Tuning an antibody Fv against a Bradyrhizobium PRC-barrel protein

The surface this antibody covers, on a PRC-barrel domain-containing protein from Bradyrhizobium, is made of strands, loops and a short stretch of helix. A loop bearing a threonine and an aspartate meets both antibody chains. To one side, the heavy chain lies over a small hydrophobic patch and an arginine. To the other, the light chain covers a tryptophan, a proline and another arginine.

Target sequence: MASLRRAHQPEAALQLVKHRATVILREHVQVEAELVGRAAVLTDGTAGTVESVALDESHGLRISIKGHIGKWPISTIRMLQP

Starting Fv: VH: QVQLQESGAEVMKPGASVKISCKATGYISRYLLIEWVKQRPGHGLEWIGEIILQVGYTYYNEKFKGKATFTADTSSNTAYMQLSSLTSEDSAVYYCARRDQGSSYWGQGTTLTVSS VL: DIELTQSPATLSVTPGDSVSLSCRASQSVENFLHWYQQKSHESPRLLIKYASTLLSGIPSRFSGSGSGTDFTLSINSVETEDFGMYFCQQLYDAPLTFGGGTKLEIK

Predicted structure:
Amino acid sequence: MASLRRAHQPEAALQLVKHRATVILREHVQVEAELVGRAAVLTDGTAGTVESVALDESHGLRISIKGHIGKWPISTIRMLQP
Amino acid sequence: QVQLQESGAEVMKPGASVKISCKATGYISRYLLIEWVKQRPGHGLEWIGEIILQVGYTYYNEKFKGKATFTADTSSNTAYMQLSSLTSEDSAVYYCARRDQGSSYWGQGTTLTVSS
Amino acid sequence: DIELTQSPATLSVTPGDSVSLSCRASQSVENFLHWYQQKSHESPRLLIKYASTLLSGIPSRFSGSGSGTDFTLSINSVETEDFGMYFCQQLYDAPLTFGGGTKLEIK
Repeated sequence: MASLRRAHQPEAALQLVKHRATVILREHVQVEAELVGRAAVLTDGTAGTVESVALDESHGLRISIKGHIGKWPISTIRMLQP
Repeated sequence: QVQLQESGAEVMKPGASVKISCKATGYISRYLLIEWVKQRPGHGLEWIGEIILQVGYTYYNEKFKGKATFTADTSSNTAYMQLSSLTSEDSAVYYCARRDQGSSYWGQGTTLTVSS
Repeated sequence: DIELTQSPATLSVTPGDSVSLSCRASQSVENFLHWYQQKSHESPRLLIKYASTLLSGIPSRFSGSGSGTDFTLSINSVETEDFGMYFCQQLYDAPLTFGGGTKLEIK
């Protein structure tokens, strides 16, 4: 039965990865729905309407502000209005 | 350009409270974001927290919760910081600073001396 | 809280020397790091925003580099007006902490 343990690890790991990917997508869509269209003020004093939310492979979730060039981490949001 | 003027130096007794003001003049965009910073010799710069005057948003560094309270008068573009229950550890220079699109503009500092 | 560690604490140099000041973050702050100069009896003055962007009016002998956790402020050919304290501040996440500072002093 030792080989049975090894035979099941790859399959169980794949199922966990598939589940996590579904959760990640759902959370991204939810964050996008909660942020886009709202006014924000960022740590550097940049302010405006949140235009988009994107996942950056190297840096995680980012927002863009309408009329500003750049993408900011979620952590830099200081204030959010409806 | 933007200027920040702080209130004058204060000498206070332990247990008292003090209120320091920071008036912004010059061009003010839709939001005025003011941060407060403490400087003691040997302790460097400590970030106390921030206020956005127009919306009443405040955020406090946990270290200063219960010590510092931010208020504002939006019509005069003036931010206030009240320090309560003063001790000798509160003796410092207190700065306000405005963050605006990556730039930072500083007041001249308010020296607070707490002595028995 | 994101800690910023500046080194050295004191840097003694002769005018004309070139120097580098270090700021290290306890976690990535990306390029959300500012550098300030504070001369005796003055308020801090912003030199560099976003790790490497020199503010208007700051002499070109100042430069900044780095991203993530390791940052450097460089001064090519130090002038007598450059002596004073230098601080880094992260703007990645609140509390928006400062480094402990580096004192640049005349040898």

All structures and binding effects described here are computed predictions, not measurements. Numbering is sequential along each chain and follows no antibody scheme. Each variant is built on the current lead, the best design so far, and compared with it.

1. The substitution is R to L at heavy position 99, in CDR-H3, where the arginine rests against target T43 and hydrogen bonds to its backbone. For this substitution, the predicted binding verdict is strongly unfavorable. The variant cannot be placed reliably on the target, so its contacts are unknown. A leucine side chain cannot donate a hydrogen bond and may suit this polar loop poorly. The starting design remains the lead.

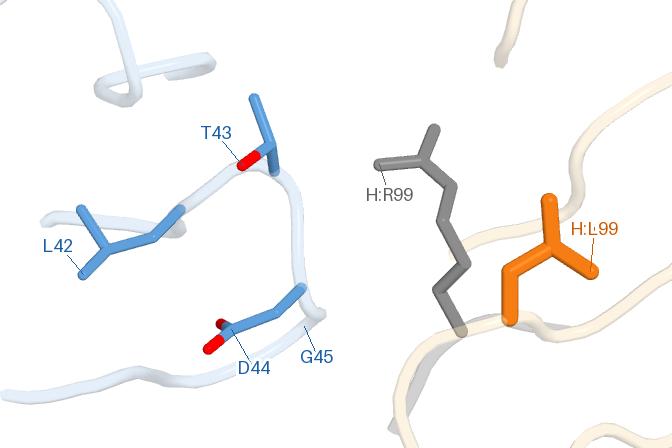
Heavy R to L at position 99, laid onto the earlier design's pose beside target T43 and D44, with the old side chain gray, the new one orange and target residues blue. In every panel, a dashed line is a polar contact in that particular model; the text goes by what most predictions agree on, which may be fewer bonds.

2. This variant combines Y to N at heavy position 31 with E to W at light position 30. The tyrosine covers target V41, A47 and M79 and hydrogen bonds to Q81, while the glutamate touches target H59 and forms a salt bridge with R62. Introduced together, they are a large setback for predicted binding, and both are dropped. No dependable bound structure emerges. Losing the aromatic cover, the charge pair or both could be responsible.

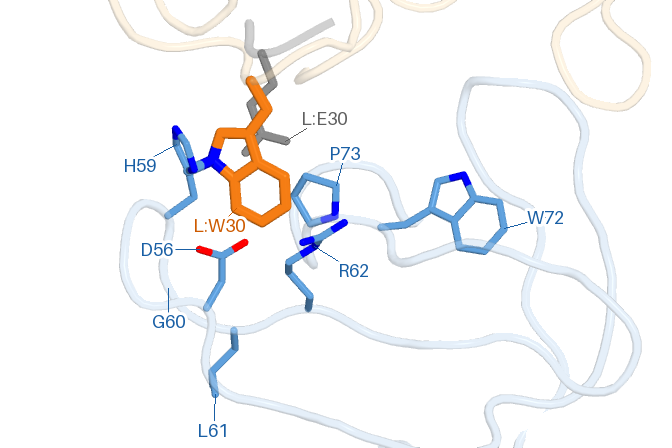
Light E to W at position 30, with target H59, R62, W72 and P73.

3. The substitution is Y to K at light position 50, in CDR-L2, where the tyrosine lies against target D44 and hydrogen bonds to it. After this change, the binder is predicted to gain affinity over the current lead. The lysine only grazes target W72, while heavy R99 picks up contact with target D44. A positive charge near that acidic residue may help, though the contacts do not clearly explain the gain. Light K50 is carried forward.

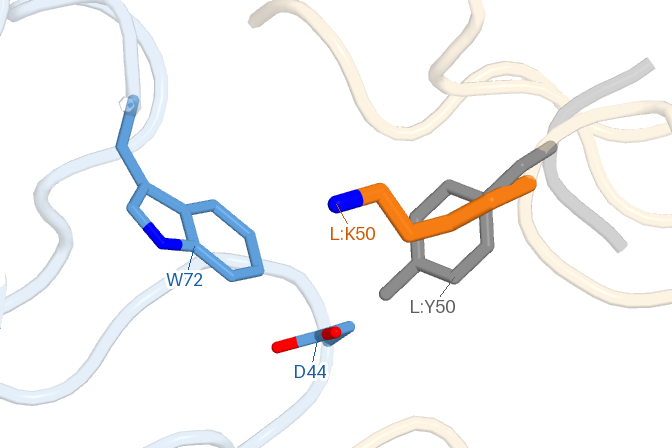
Light Y to K at position 50, with target D44 and W72.

4. The substitution is A to G at light position 94, in CDR-L3, where the alanine just brushes target R78. The prediction flags this variant as probably tighter than the current lead. The glycine backbone hydrogen bonds to target R78, heavy Y59 and light L96 settle against that arginine, and light Y92 gains packing with target S75. In exchange, heavy E50 loses its packing and heavy Y57 its hydrogen bonding with the arginine. Removing the methyl group plausibly gives the loop room or flexibility for this rearrangement. Light G94 is kept.

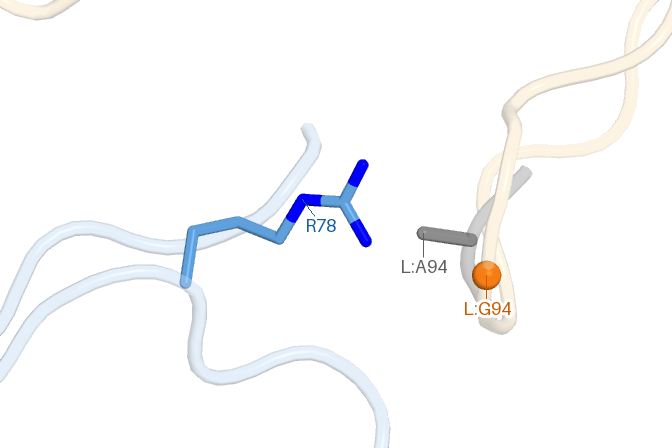
Light A to G at position 94, with target R78.

5. This variant pairs S to L at heavy position 103 with F to I at light position 32. The serine has marginal contact with target D44, and the phenylalanine sits on target W72, P73 and T76. Looking at the pair, the computed binding verdict is strongly unfavorable, and neither is kept. The bound arrangement is too uncertain to read. Leucine might crowd the target loop, or the beta-branched isoleucine might fit poorly where the ring was.

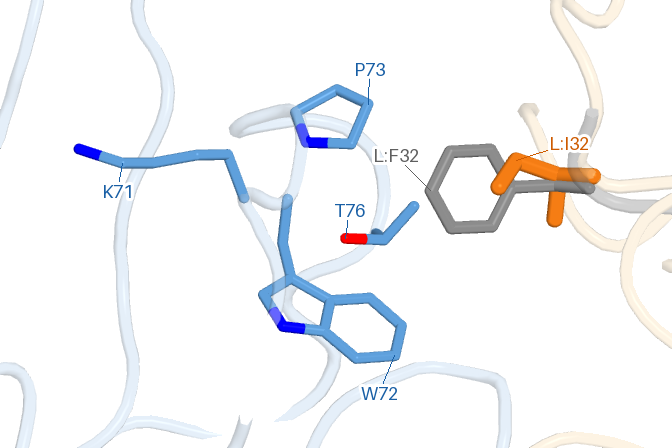
Light F to I at position 32, laid onto the earlier design's pose, with target W72, P73 and T76.

6. The substitution is L to M at heavy position 33, in CDR-H1, where the leucine lightly touches target V41, L42, T43 and G45. Introduced into this binder, it is a neutral change for predicted binding. Methionine packs against target V41 and R78, but the cost of ordering a more flexible side chain may offset the closer fit. The lead keeps leucine.

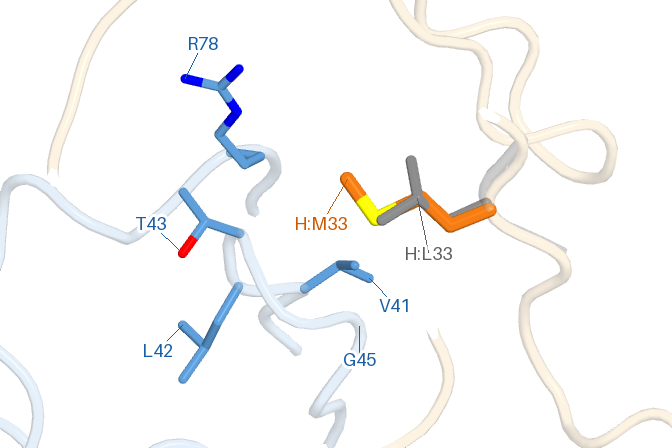
Heavy L to M at position 33, with target V41, T43 and R78.

7. This variant makes V to A at heavy position 55 and Q to D at heavy position 101. The valine contacts target M79, and the glutamine shares a backbone hydrogen bond with target G45. After both changes, the expected affinity is on a par with the current lead, which stays. Alanine still reaches target M79, and aspartate keeps the backbone bond while adding a hydrogen bond to target H68. Both sites seem tolerant, although opposing effects could be cancelling.

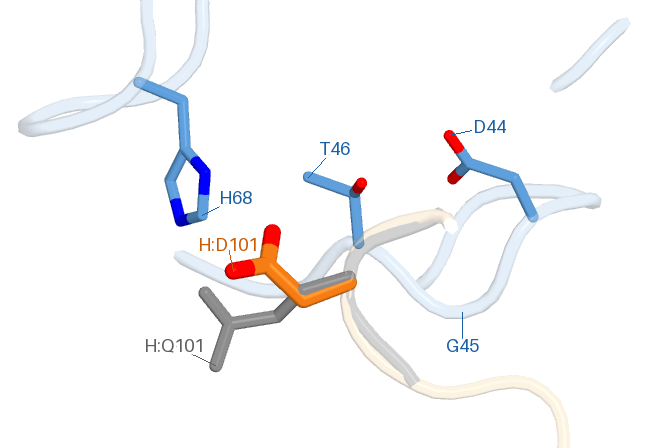
Heavy Q to D at position 101, with target D44, G45 and H68.

8. The substitution is N to D at light position 31, a CDR-L1 residue with no consistent target contact. It is flagged as probably indistinguishable from the current lead in predicted binding. The aspartate finds no lasting partner either, which likely explains why the added charge makes no clear difference. The lead is unchanged.

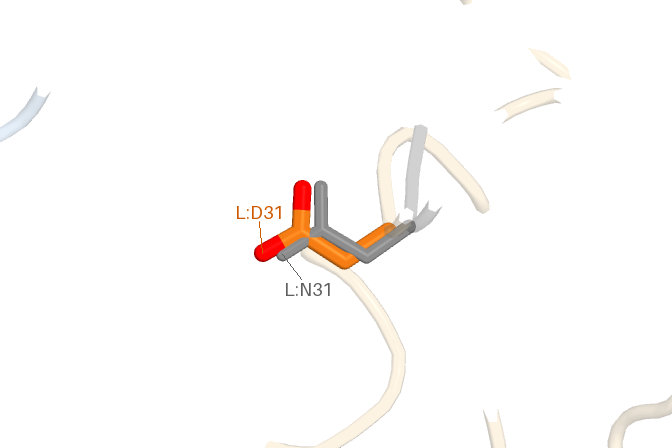
Light N to D at position 31, with no target residue near enough to draw.

9. This variant joins N to D at light position 31 with F to M at light position 32. The asparagine has no regular partner, while the phenylalanine covers target W72, P73 and T76. For this pair, the predicted binding verdict is favorable. Methionine covers the same residues, and the aspartate now forms a salt bridge with target R62, which also lies close to the like charge of light K50. Light E30 gains packing with target P73 and heavy E50 with target R78, while heavy V55 and Y57 ease off target M79. Since the aspartate alone is neutral, the flexible methionine may let the loop settle so that the bridge can form, or it may simply fit better itself. Both substitutions are carried forward.

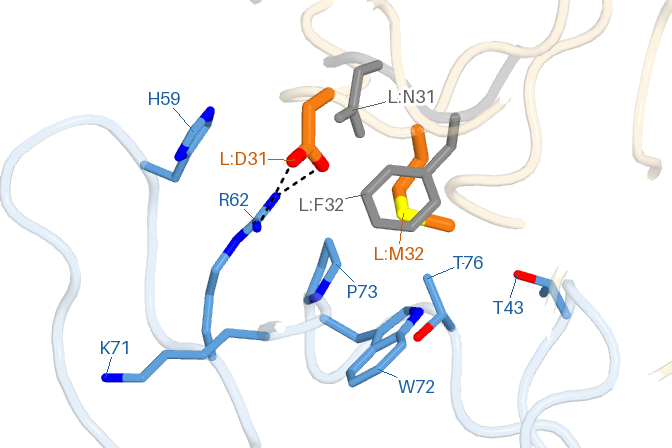
Light F to M at position 32 and N to D at position 31, with target R62, W72, P73 and T76.

10. The substitution is K to W at light position 50. In the current lead, this lysine sits near target R62, hydrogen bonds to the backbone of target K71 and leans on target W72. Introduced here, tryptophan is a setback for modelled binding. It keeps contact with target W72 and hydrogen bonds to D44, but the bond to K71 goes, as does the backbone bond between heavy Q101 and target G45. Tyrosine and tryptophan both bond to target D44 yet trail lysine, suggesting that a slender, positive side chain suits this site better than a ring. Lysine stays.

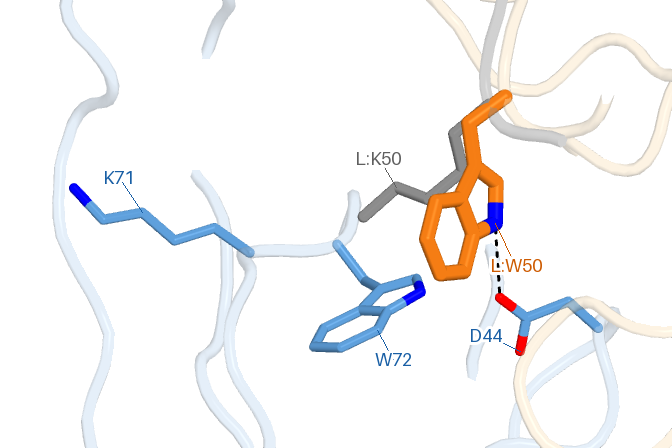
Light K to W at position 50, with target D44, K71 and W72.

11. The substitution is E to Y at light position 30, where the glutamate touches target H59 and P73 and pairs with the charge of R62. After this change, the binder is expected to lose affinity relative to the current lead. Tyrosine preserves the packing but cannot form the salt bridge. The negative charge therefore seems to matter, which also fits the tryptophan in variant 2. Glutamate is retained.

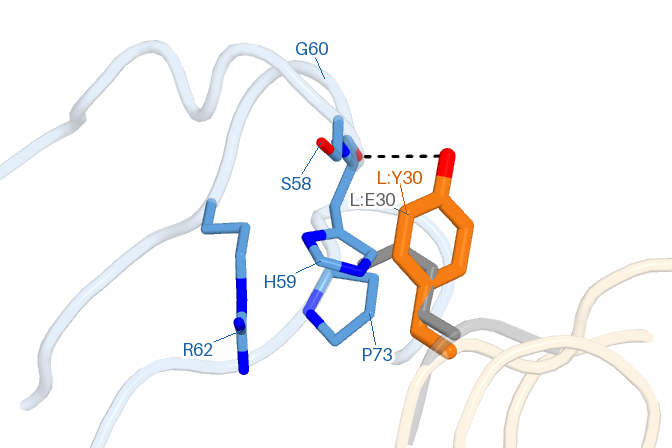
Light E to Y at position 30, with target H59, R62 and P73.

12. This variant combines R to Q at heavy position 99 with H to L at light position 34. The arginine lies against target T43 and D44, and the histidine only skims target D44. The pair is flagged in prediction as probably far looser than the current lead, and is set aside. Glutamine keeps contact with target D44 but loses T43, and leucine makes no stable contact. Heavy Y59, light G94 and light L96 also lose their hold on target R78. Together with variant 1, this suggests that heavy R99 supports the wider interface, though the light chain change may share the blame.

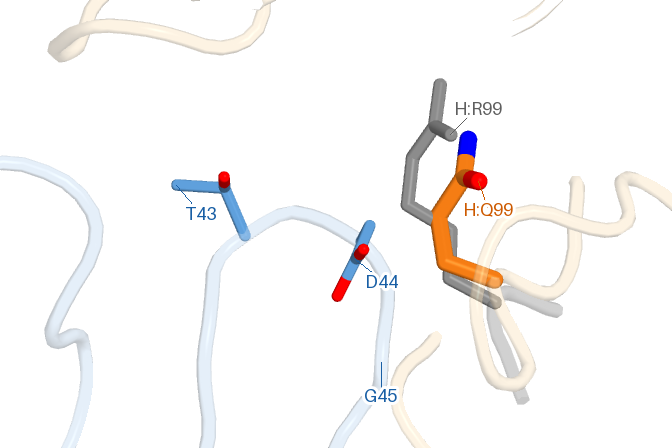
Heavy R to Q at position 99, with target T43, D44 and G45.

13. The substitution is L to Q at light position 91, in CDR-L3. The leucine presses against target T43 and D44, and its backbone hydrogen bonds to T43. Here the computed binding verdict is unfavorable. Glutamine keeps that bond but loses the packing against target T43. Heavy Q101 lets go of target G45 and H68, light L96 leaves target R78, and heavy R99 comes near that arginine's like charge. New contacts from heavy D100 to target D44 and heavy V55 to target M79 apparently do not compensate. Leucine stays, its nonpolar surface probably helping to seat the target loop.

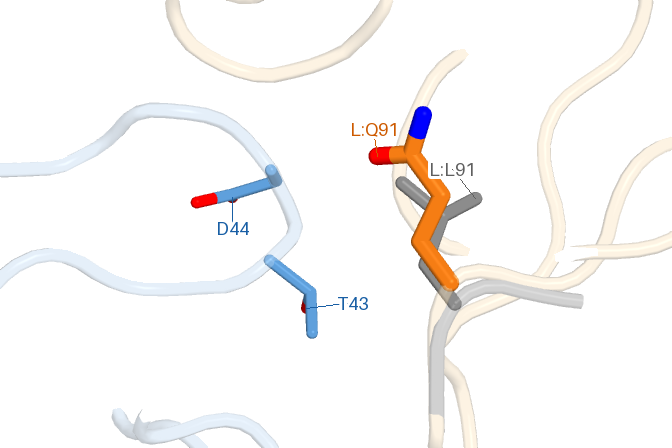
Light L to Q at position 91, with target T43 and D44.

14. The substitution is Q to D at heavy position 101, this time alone. The glutamine touches target H68 and bonds backbone to backbone with target G45. Introduced into the current lead, aspartate is a neutral change for predicted binding and is not adopted. It keeps these contacts and adds a hydrogen bond to target H68, which may only repay the cost of shedding water.

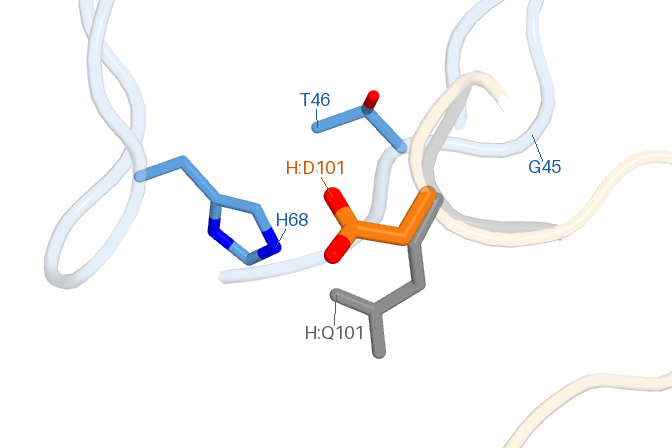
Heavy Q to D at position 101, with target G45, T46 and H68.

15. The substitution is Q to N at heavy position 101, replacing the same glutamine beside target G45 and H68. After this change, modelled affinity is level with the current lead, which stands. Asparagine trades packing against target H68 for a hydrogen bond to it. Glutamine, aspartate and asparagine all preserve the backbone bond to target G45, so the main chain may matter more here than the choice among these polar side chains.

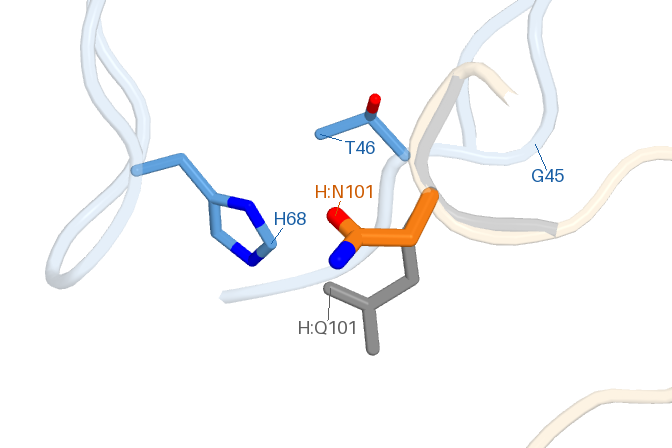
Heavy Q to N at position 101, with target G45, T46 and H68.

16. The substitution is Y to F at light position 92, where the tyrosine rests on target P73 and S75 and its backbone hydrogen bonds to S75. The prediction flags its binding as probably indistinguishable from that of the current lead. Phenylalanine reproduces these contacts, so the hydroxyl appears dispensable. The lead keeps tyrosine.

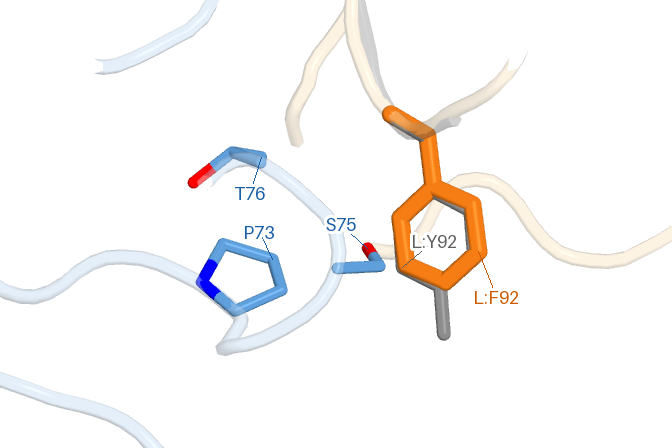
Light Y to F at position 92, with target P73, S75 and T76.

17. The substitution is V to M at heavy position 55, in CDR-H2, where the valine now only brushes target M79 and Q81. Looking at this change, the predicted binding verdict is neutral. Methionine packs against both, and heavy Y57 regains contact with target M79, but heavy Y31 loses it. Packing seems to be redistributed with no net benefit, and valine stays.

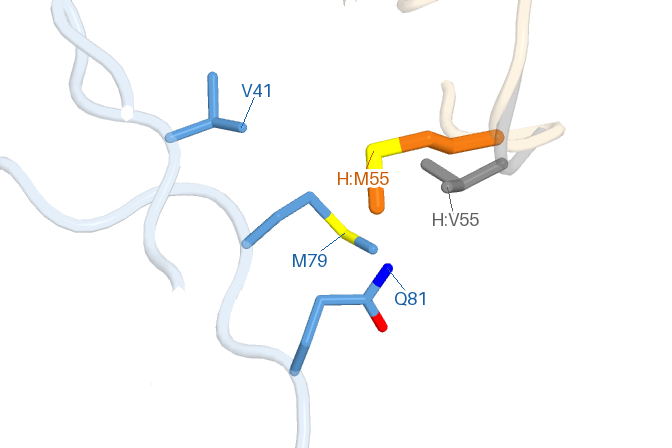
Heavy V to M at position 55, with target V41, M79 and Q81.

18. The substitution is V to S at heavy position 55, again replacing the valine at the fringe of target M79 and Q81. Introduced into this binder, serine is a neutral change for computed binding and is not kept. It lies against target M79. Small, large and polar residues fare alike here, suggesting that the position contributes little.

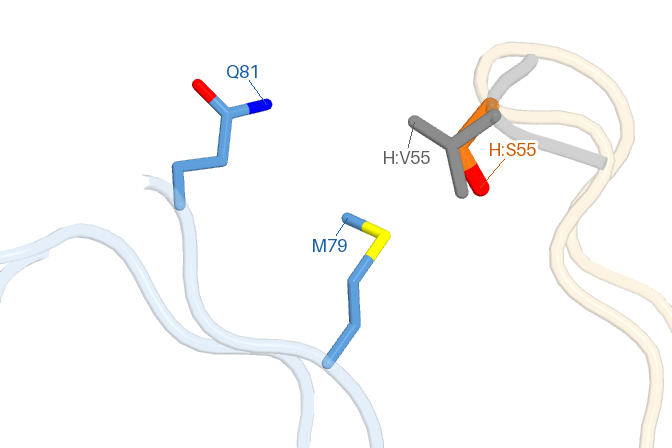
Heavy V to S at position 55, with target M79 and Q81.

The best design overall is variant 9, which is predicted to bind far better than the starting Fv and has a confidently modelled interface. Its heavy chain is unchanged. Its light chain carries N to D at position 31, F to M at position 32, Y to K at position 50 and A to G at position 94.

Final Fv: VH: QVQLQESGAEVMKPGASVKISCKATGYISRYLLIEWVKQRPGHGLEWIGEIILQVGYTYYNEKFKGKATFTADTSSNTAYMQLSSLTSEDSAVYYCARRDQGSSYWGQGTTLTVSS VL: DIELTQSPATLSVTPGDSVSLSCRASQSVEDMLHWYQQKSHESPRLLIKKASTLLSGIPSRFSGSGSGTDFTLSINSVETEDFGMYFCQQLYDGPLTFGGGTKLEIK

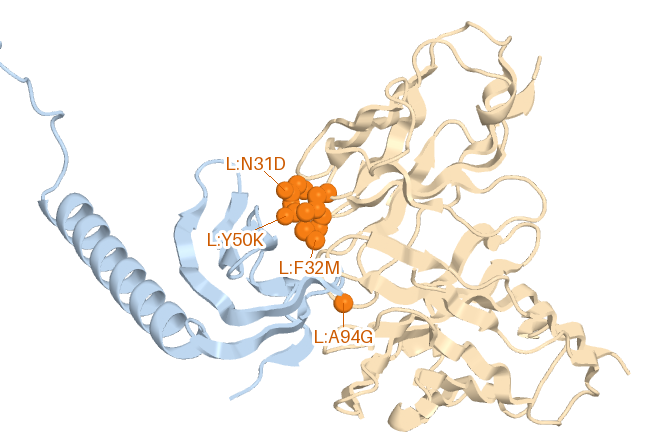
The whole final complex, with the target pale blue, the binder pale orange and the side chains that differ from the start as orange spheres.

The predictions favor a binder that holds the target loop at T43 and D44 between an arginine at heavy 99 and a nonpolar leucine at light 91, with the CDR-H3 backbone bonding to target D44 and G45. Toward target R62, they favor an acidic residue at light 30, and another at light 31 when it comes with methionine at light 32 over target W72, P73 and T76. They prefer lysine to tyrosine or tryptophan at light 50, and glycine to alanine at light 94, whose backbone joins heavy E50 in engaging target R78. Heavy Y31 covers the hydrophobic patch, although no variant isolates its contribution.

Heavy 33, 55 and 101 and light 92 accept the substitutions tried without predicted gain, even when new contacts appear. The changes to avoid are replacing heavy R99, removing the charge at light 30, making light 91 polar and placing a bulky ring at light 50. Asparagine at heavy 31, leucine at heavy 103, isoleucine at light 32 and leucine at light 34 also call for caution, though each appears only as half of a pair with a large predicted loss.